# Interface swaps in an antibody Fv against a Chitinophaga carrier domain-containing protein

Target, a carrier domain-containing protein from Chitinophaga: MEQLFTILAKYAYADGPTKEITLESPINTLGIDSLKFLLLLIDLEASGLMRPLQPGVLSDIKTVGDLANLCKKEDKK

Starting Fv, with heavy (HC) and light (LC) chains each numbered sequentially: VH: EVQLVESGGGLVKPGGSLRLSCAASGFRLRYYNMHWVRQAPGKGLEWVSSISAHRGDTYYADSVKGRFTISRDNSGNSLFLQMNSLRVEDTAVYYCARQVYRIPGGELHPSLENWGQGTLVTVSS VL: QSVLTQTPSASGTPGQRVTISCSGSRSSLGGLTLYWFQQFPGAAPQLLIYRNDRRASGVPARFSGSKSDTSASLAISGLRSEDEAHYYCAAREDGSLEYVFGGGTKVTVL

Predicted complex (target, then binder):
């Protein structure tokens, strides 16, 4: 979770000095546009947190929690 | 309004057990890393245990590992510390604390923003 | 468990600058994130400084934090009588849920 949030922070909108982030946070409230979102996904894959995604899955990602569910596939549920 | 209220402290003999509770309000406990931090009378702060947001992974200081168990009830919005095999050196005020993540300036800023009032545990013959 | 070493006490008169130090007992502070907490008698600690030098919400600008590889400092400029309290440094490693606390510094306003 913290590694995901660290990467998210790099792409988030820089105004508003007290913005909190949780798994409930909608990605669009973080100031991450379509280009930043693609760069974010590339970073997550490059860091080993996320496997490559098929394009059809991208539209289902609305919250930070949706990203977290796709990160770091573990055998434990 | 975020609030944390500890309870369950008291006097207990060495080797005994005690269960602390931390009632949370103003937020959903399951979305935050939660911590127990203790302070012996007239002494400094010592981290005791943590439970992670979402997955609920648990972590313990070496001094309490195997004796203390952190847990949470997400439906009741409460954090717990089960303390077994208590020792005199476990005498302290026990605080629960909430860790919040903030992201101003493109960097991740975790911090212990919210603390309860504490509950006193006295371990004495 | 690692321990942070703090100056045990500091004092000043109103309006003066007081500096509190914090250092690692076994290692440098490199790779650690530093925090400062203020604690009044009978009360819980309150977050003062996080991420080495960032003030928590509502903390006056007269409080400032800094960090080097060897030590961390909390400075109180324009000291006021309400600043009389215990101050604790704390550190964590990125990704860790463990916090290491210093022994505390009592600040006295003369």
């Amino acid at each position: 979770m913290e590694q995901l949030f660290t990467i998210l922070a790099k792409y988030a909108y820089a105004d508003g000095p007290t913005k909190e982030i949780t798994l409930e946070s909608p990605i669009n409230t973080l100031g991450i546009d379509s280009l930043k979102f693609l760069l974010l996904l590339i970073d997550l894959e490059a860091s080993g947190l996320m496997r490559p995604l098929q394009p059809g899955v991208l539209s289902d990602i609305k919250t930070v929690g949706d990203l977290a569910n796709l990160c770091k596939k573990e055998d434990k549920k | 309004e975020v609030q944390l209220v500890e309870s369950g402290g008291g006097l207990v003999k060495p080797g005994g057990s005690l269960r602390l509770s931390c009632a949370a309000s103003g937020f959903r406990l399951r979305y935050y890393n939660m911590h127990w931090v203790r302070q012996a009378p007239g002494k400094g702060l010592e981290w005791v245990s943590s439970i992670s947001a979402h997955r609920g992974d648990t972590y313990y200081a070496d001094s309490v590992k195997g004796r203390f168990t952190i847990s949470r009830d997400n439906s009741g919005n409460s954090l717990f510390l089960q303390m077994n095999s208590l020792r005199v050196e476990d005498t302290a005020v026990y605080y629960c604390a909430r860790q919040v993540y903030r992201i101003p300036g493109g960097e991740l800023h975790p911090s212990l923003e919210n603390w309860g009032q504490g509950t006193l545990v006295t371990v004495s013959s | 468990q690692s321990v942070l070493t703090q100056t045990p006490s500091a004092s000043g008169t109103p309006g003066q600058r007081v500096t509190i130090s914090c250092s690692g007992s076994r290692s440098s502070l490199g790779g650690l994130t530093l925090y400062w907490f203020q604690q009044f008698p009978g009360a819980a600690p309150q977050l003062l400084i996080y991420r080495n030098d960032r003030r928590a919400s509502g903390v006056p600008a007269r409080f400032s934090g800094s960090k080097s590889d060897t030590s961390a400092s909390l400075a109180i400029s324009g000291l006021r009588s309400e600043d009389e309290a215990h101050y604790y440094c704390a550190a964590r490693e990125d990704g860790s849920l463990e916090y290491v606390f210093g022994g505390g510094t009592k600040v006295t306003v003369l």

Every structure and effect described here comes from computational prediction, not measurement.

## 1. HC Tyr101→Met + HC Arg102→Ser

In CDR-H3, Tyr101 lies against target Glu2 and Phe5, hydrogen-bonds to Glu2 and pairs backbones with Ile21. Arg102 touches target Thr18 and Lys19 and hydrogen-bonds to the Thr18 backbone.

This variant's predicted binding is far weaker than that of the incumbent, the best design so far, which is currently the starting Fv. No reliable pose emerges. Losing the ring and the long basic side chain together probably strips too much from the loop.

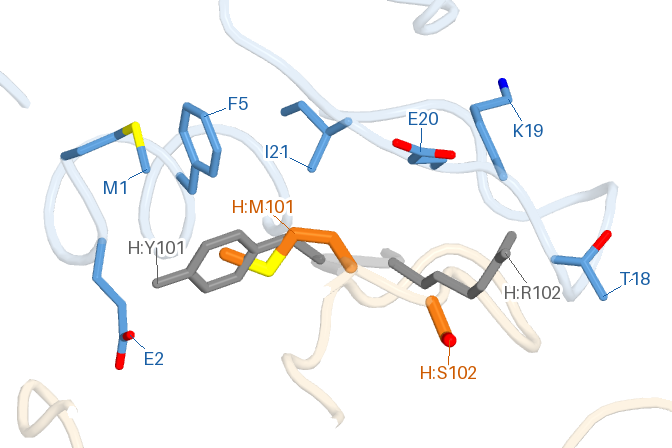
HC Tyr101→Met + HC Arg102→Ser overlaid on the earlier pose near target Glu2, Phe5 and Thr18 to Ile21, with old side chains gray, new ones orange and target residues blue. Only one of the repeated predictions is pictured each time, with dashes for its possible hydrogen bonds; the text follows the consensus of the predictions, so the two can differ.

## 2. LC Arg92→Pro + LC Asp94→Tyr

Both CDR-L3 residues face target Glu2: Arg92 forms a salt bridge, while Asp94 puts a like charge nearby.

The variant looks like a far worse binder than the incumbent in the prediction, and its placement is uncertain. Any relief from removing Asp94's charge may be outweighed by losing the salt bridge and constraining the loop with proline.

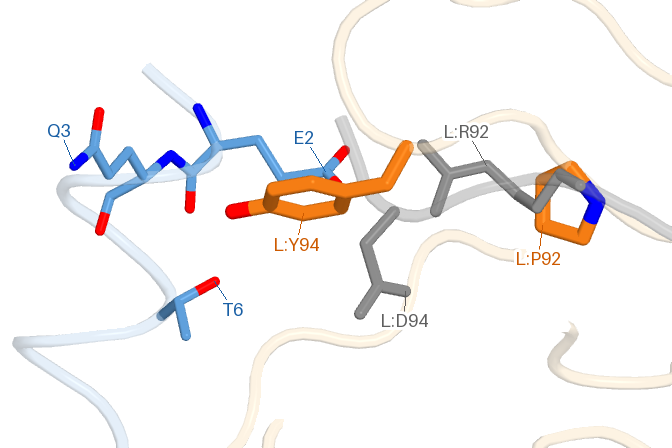
LC Arg92→Pro + LC Asp94→Tyr overlaid on the earlier pose beside target Glu2, Gln3 and Thr6.

## 3. HC Tyr101→Thr + LC Gly95→Gln

Tyr101 covers target Glu2 and Phe5, and Gly95 in CDR-L3 hydrogen-bonds to Glu2 through its backbone.

The computed verdict is a severely impaired binder, with no trustworthy pose. Short, branched threonine probably cannot replace the ring, although glutamine could share the blame.

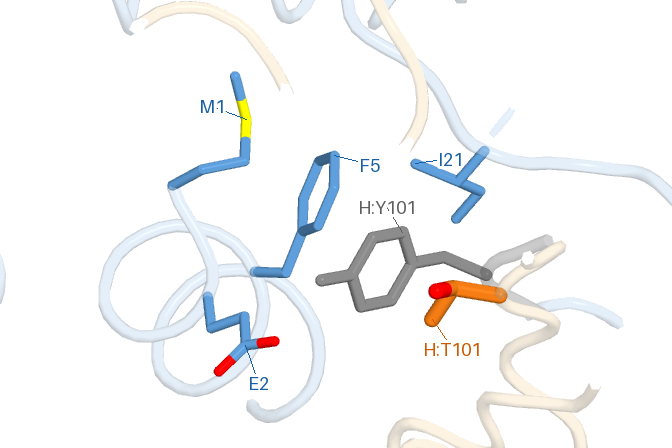
HC Tyr101→Thr with target Met1, Glu2, Phe5 and Ile21.

## 4. HC Ala53→Leu + HC Leu108→Ser

Ala53 in CDR-H2 touches target Met1. Leu108 in CDR-H3 rests on Glu2, Phe5 and Thr6 of the target's first helix.

Binding is predicted to be much weaker than the incumbent's, and the model cannot settle on a complex. Serine likely gives up hydrophobic cover of the helix, while leucine may crowd Met1. The two effects cannot be separated.

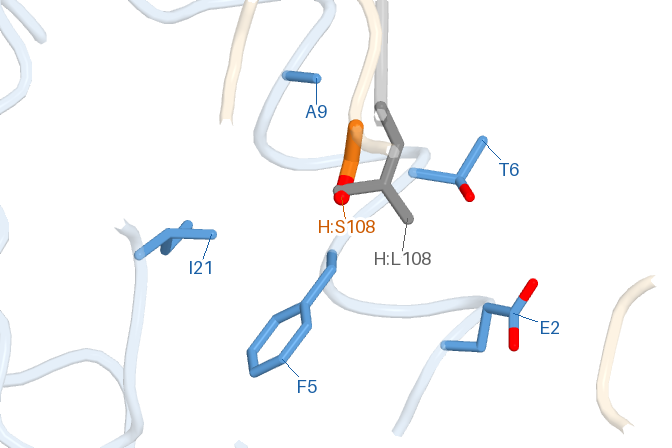
HC Leu108→Ser with target Glu2, Phe5, Thr6, Ala9 and Ile21.

## 5. HC Ile103→Arg + HC Pro104→Asn

Ile103 in CDR-H3 nestles against target Ala9, Lys19 and Ile21 and pairs backbones with Lys19. Pro104 only grazes target Thr18.

As modelled, this looks like a far poorer binder than the incumbent, with no dependable pose. A plausible cause is arginine bringing positive charge into a largely nonpolar spot beside Lys19, though the asparagine may also matter.

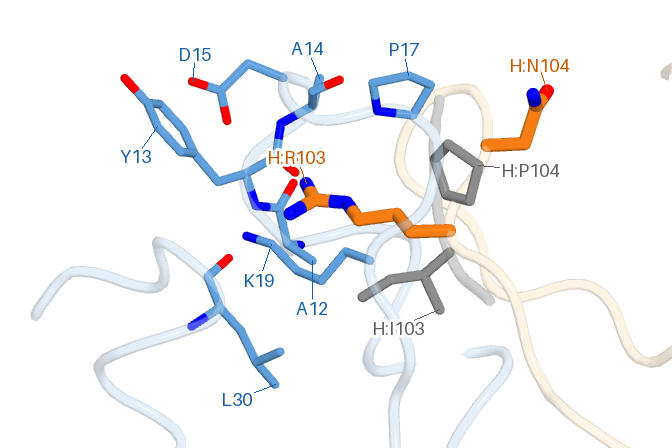
HC Ile103→Arg + HC Pro104→Asn overlaid on the earlier pose near target Tyr13, Pro17 and Lys19.

## 6. HC Tyr101→Ala + LC Gly95→Lys

Both original residues hydrogen-bond to target Glu2, and Tyr101 also leans on Phe5.

The predicted verdict is a badly impaired binder that cannot be placed with confidence. Lysine might seem a good match for Glu2, but it does not rescue this pair. The missing ring is again a suspect.

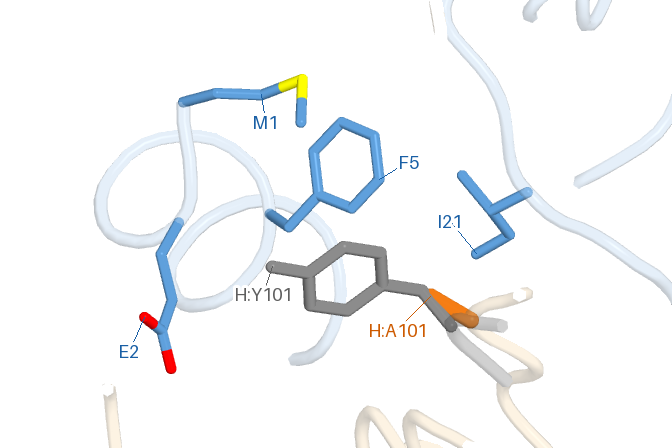
HC Tyr101→Ala with target Met1, Glu2, Phe5 and Ile21.

## 7. HC Gly106→Ala + LC Arg92→Lys

Gly106 in CDR-H3 brushes target Ala9 and Lys10, while Arg92 supplies the salt bridge to Glu2.

Here the computed binding is weaker than the incumbent's. Lys92 keeps the bridge, and Ala106 meets target Lys10 and Tyr13. HC Arg28 also gains a salt bridge to target Glu24, and HC Tyr31 reaches target Leu23. These contacts do not explain the decline; glycine's flexibility or arginine's geometry may matter.

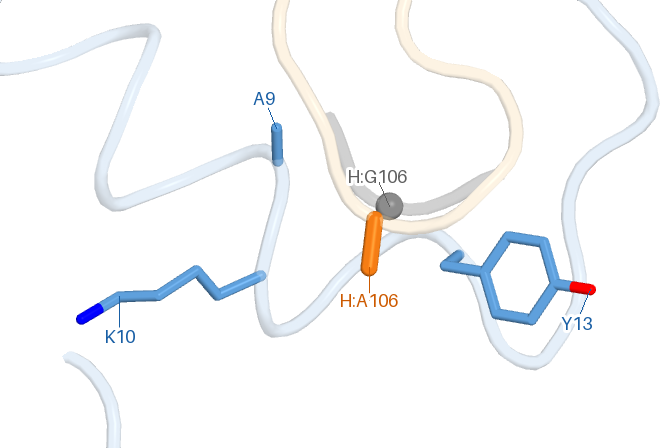
HC Gly106→Ala with target Ala9, Lys10 and Tyr13.

## 8. LC Gly95→Asn

Gly95's contact is its backbone hydrogen bond to target Glu2.

In the model, this variant looks like neither a better nor a worse binder than the incumbent. Asn95 retains the bond, which makes sense for a main-chain interaction. The position evidently tolerates a side chain, but the starting Fv stays the incumbent.

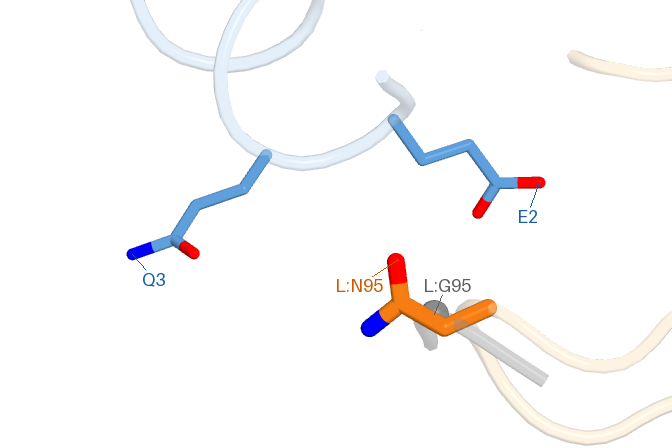
LC Gly95→Asn with target Glu2 and Gln3.

## 9. HC Tyr31→Trp + HC Leu108→Arg

Tyr31 in CDR-H1 lies against target Glu24, and Leu108 covers Glu2, Phe5 and Thr6.

The verdict from the prediction is a heavily impaired binder with no credible pose. Both polar replacements for Leu108 fare badly, suggesting that the surface around Phe5 prefers a hydrophobic partner. Each comes with a second swap, however, and tryptophan's bulk could contribute here.

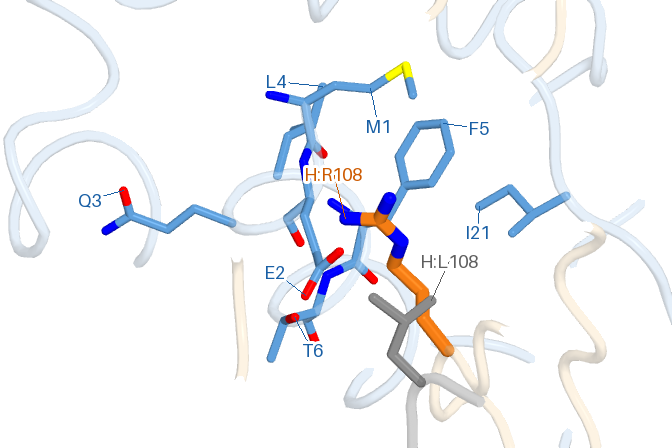
HC Leu108→Arg overlaid on the earlier pose beside target Met1 to Thr6 and Ile21.

## 10. HC Tyr32→His

Tyr32 in CDR-H1 touches Glu20 and Thr22 in a target loop and hydrogen-bonds to Glu20.

This variant's predicted binding is stronger than the incumbent's, so His32 is carried forward. It keeps only the Thr22 contact. Elsewhere, HC Arg28 bridges to target Glu24, HC Tyr31 reaches target Leu23, and HC His54 hydrogen-bonds to target Asn69.

The smaller ring may let the heavy chain settle more favorably. The Arg28 and Tyr31 gains also appear in variant 7, so they cannot be the whole explanation.

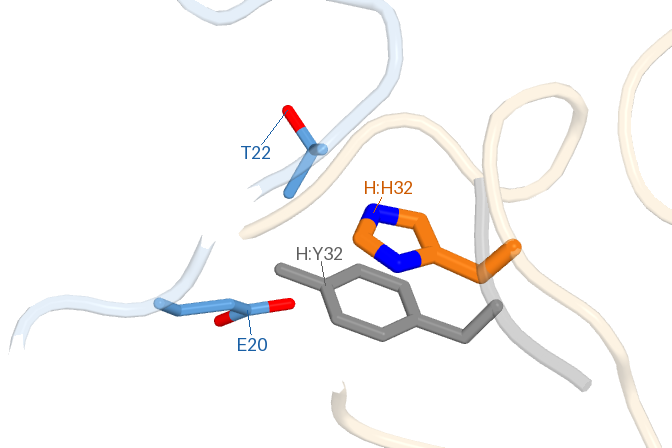
HC Tyr32→His with target Glu20 and Thr22.

## 11. HC Asn33→Asp + LC Gly95→Asn

Asn33 in CDR-H1 just skims target Met1, and Gly95 has its backbone bond to Glu2.

The pair looks like a better binder than the His32 incumbent in the model, and both swaps are kept. Asp33 still only skims Met1. Asn95 keeps the backbone bond and now also lies against Glu2, while HC Tyr101 loses its hydrogen bond to that residue.

Asn95 alone is neutral in variant 8, which hints at a role for Asp33. The background has changed since then, though, so neither swap can take sole credit.

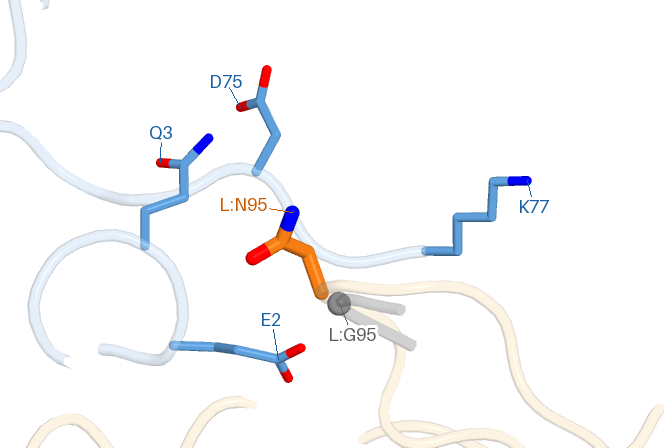
LC Gly95→Asn with target Glu2, Gln3, Asp75 and Lys77.

## 12. HC Tyr31→Asn + HC Arg98→Ile

In the incumbent, Tyr31 rests on target Leu23 and Glu24, and Arg98 at the base of CDR-H3 forms a salt bridge with target Glu20.

The computed verdict is a greatly impaired binder. Asn31 touches and hydrogen-bonds to Glu24 but leaves Leu23, and Ile98 makes no consistent contact. HC His32, Arg55 and Tyr59 lose target Thr22, Lys73 and Lys76, respectively, although HC Arg102 and Ile103 re-engage target Lys19. Giving up both the salt bridge and the ring probably loosens the heavy chain's hold.

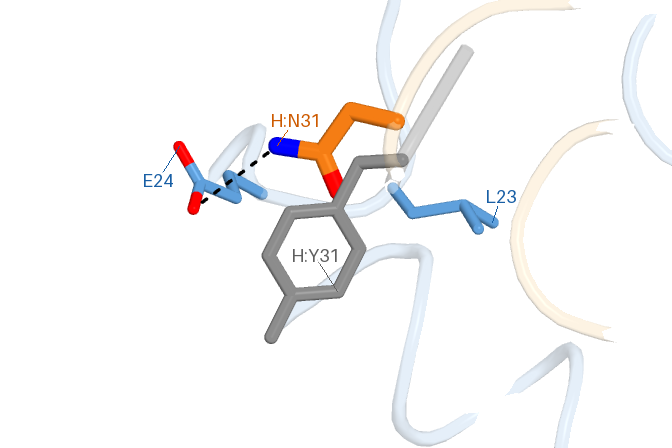
HC Tyr31→Asn with target Leu23 and Glu24.

## 13. HC Tyr101→Gly

Tyr101 now contacts target Met1, Glu2 and Phe5 and still pairs backbones with Ile21.

Predicted binding is far weaker than the incumbent's, and no convincing complex forms. This swap isolates the position. Since the incumbent already lacks Tyr101's hydrogen bond to Glu2, the ring's packing is the likelier loss, consistent with the Met, Thr and Ala variants. Glycine may also make the loop too mobile.

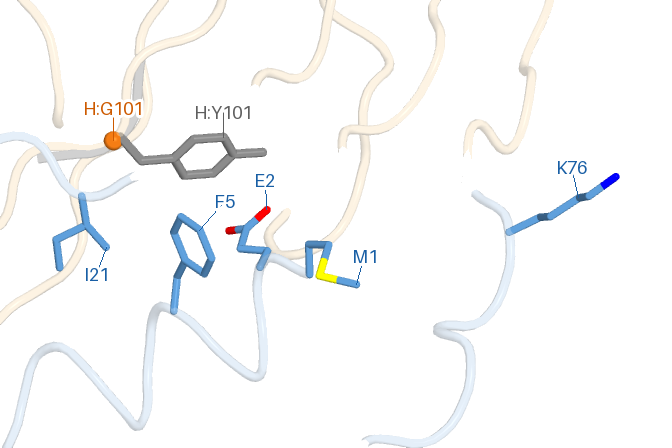
HC Tyr101→Gly with target Met1, Glu2, Phe5, Ile21 and Lys76.

## 14. HC Ala53→Asp

Ala53's methyl group sits against target Met1.

This looks like a worse binder than the incumbent in the prediction. Asp53 touches target Leu23 instead, and HC Tyr101 loses Met1 too. A carboxylate probably suits these nonpolar neighbors poorly. Together with the leucine variant, this suggests a preference for something small and uncharged.

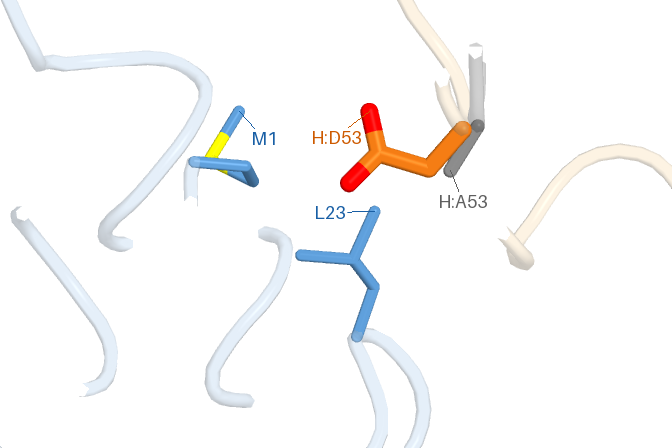
HC Ala53→Asp with target Met1 and Leu23.

## 15. HC Pro104→Ser

Pro104 in CDR-H3 now rests on target Thr18.

The modelled verdict is an improved binder, and Ser104 joins the incumbent. It keeps the Thr18 contact, while HC Arg102 regains target Lys19 and HC Ile103 recovers its backbone pairing with Lys19. In exchange, Arg102 loses its hydrogen bond to the Thr18 backbone, and HC Leu108 leaves target Glu2.

Releasing proline's constraint may help CDR-H3 align with the target loop. That would also fit Arg103 being the main problem in variant 5.

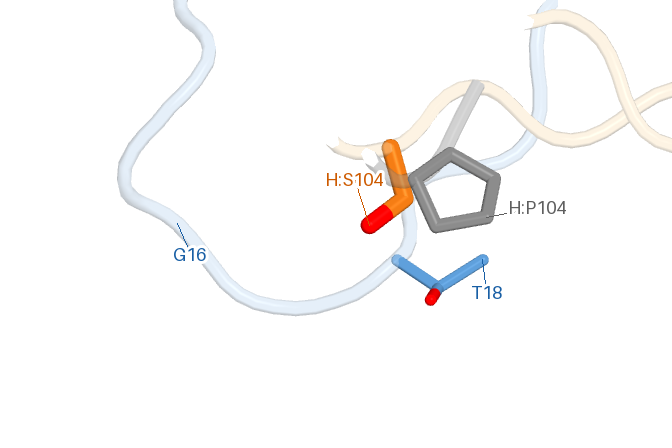
HC Pro104→Ser with target Gly16 and Thr18.

## 16. HC Arg102→Glu

Arg102 lies along target Thr18, Lys19 and Glu20.

The computed binding of this variant is weaker than the incumbent's. Glu102 touches the same residues, and HC Ile103 picks up target Ile21, so lost contacts are not the explanation. Negative charge beside Glu20 is a plausible cost, despite the nearby Lys19.

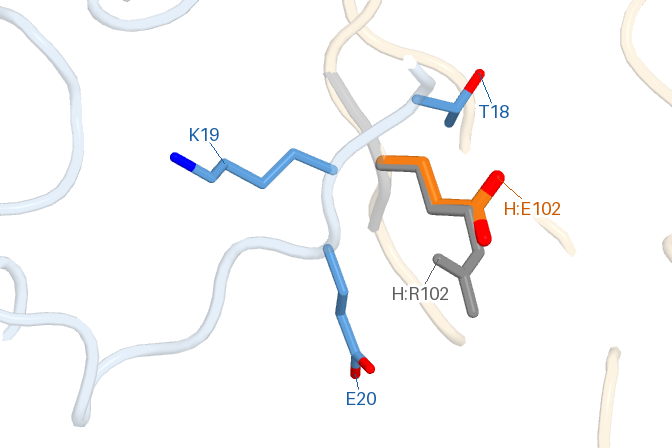
HC Arg102→Glu with target Thr18, Lys19 and Glu20.

## What this target wants from a binder

The overall best is variant 15, carrying HC Tyr32→His + HC Asn33→Asp + HC Pro104→Ser + LC Gly95→Asn. It has a confidently modelled interface and is predicted to bind far better than the starting Fv.

Final sequence: VH: EVQLVESGGGLVKPGGSLRLSCAASGFRLRYHDMHWVRQAPGKGLEWVSSISAHRGDTYYADSVKGRFTISRDNSGNSLFLQMNSLRVEDTAVYYCARQVYRISGGELHPSLENWGQGTLVTVSS VL: QSVLTQTPSASGTPGQRVTISCSGSRSSLGGLTLYWFQQFPGAAPQLLIYRNDRRASGVPARFSGSKSDTSASLAISGLRSEDEAHYYCAAREDNSLEYVFGGGTKVTVL

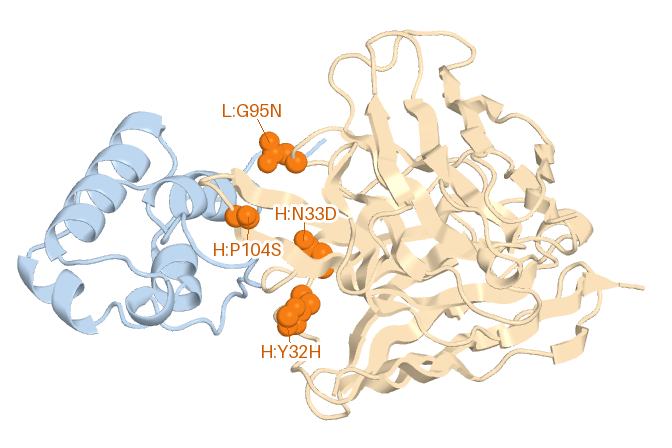
The final complex, with the target pale blue, the binder pale orange and side chains that differ from the start as orange spheres.

The predictions favor a CDR-H3 that covers the target's first helix while pairing backbones with its Lys19 and Ile21. The clearest side-chain preference is for the tyrosine ring at HC 101, against target Met1, Glu2 and Phe5. Hydrophobic HC Ile103 and Leu108 also appear important, though they are only tested in paired swaps.

Around that core, the models favor arginines facing the target's glutamates: LC Arg92 at Glu2, HC Arg98 and Arg102 at Glu20, and HC Arg28 at Glu24. Of these, only Arg102 is tested alone, and Arg28 is never swapped. They also favor histidine over tyrosine at HC 32, serine over proline at HC 104, a small nonpolar residue at HC 53, and HC Asp33 together with LC Asn95.

The changes to avoid, by these predictions, are removing the ring at HC 101, placing acids at HC 53 or 102 and, more tentatively, putting polar side chains at HC 103 or 108 or giving up the salt bridges to target Glu2 and Glu20.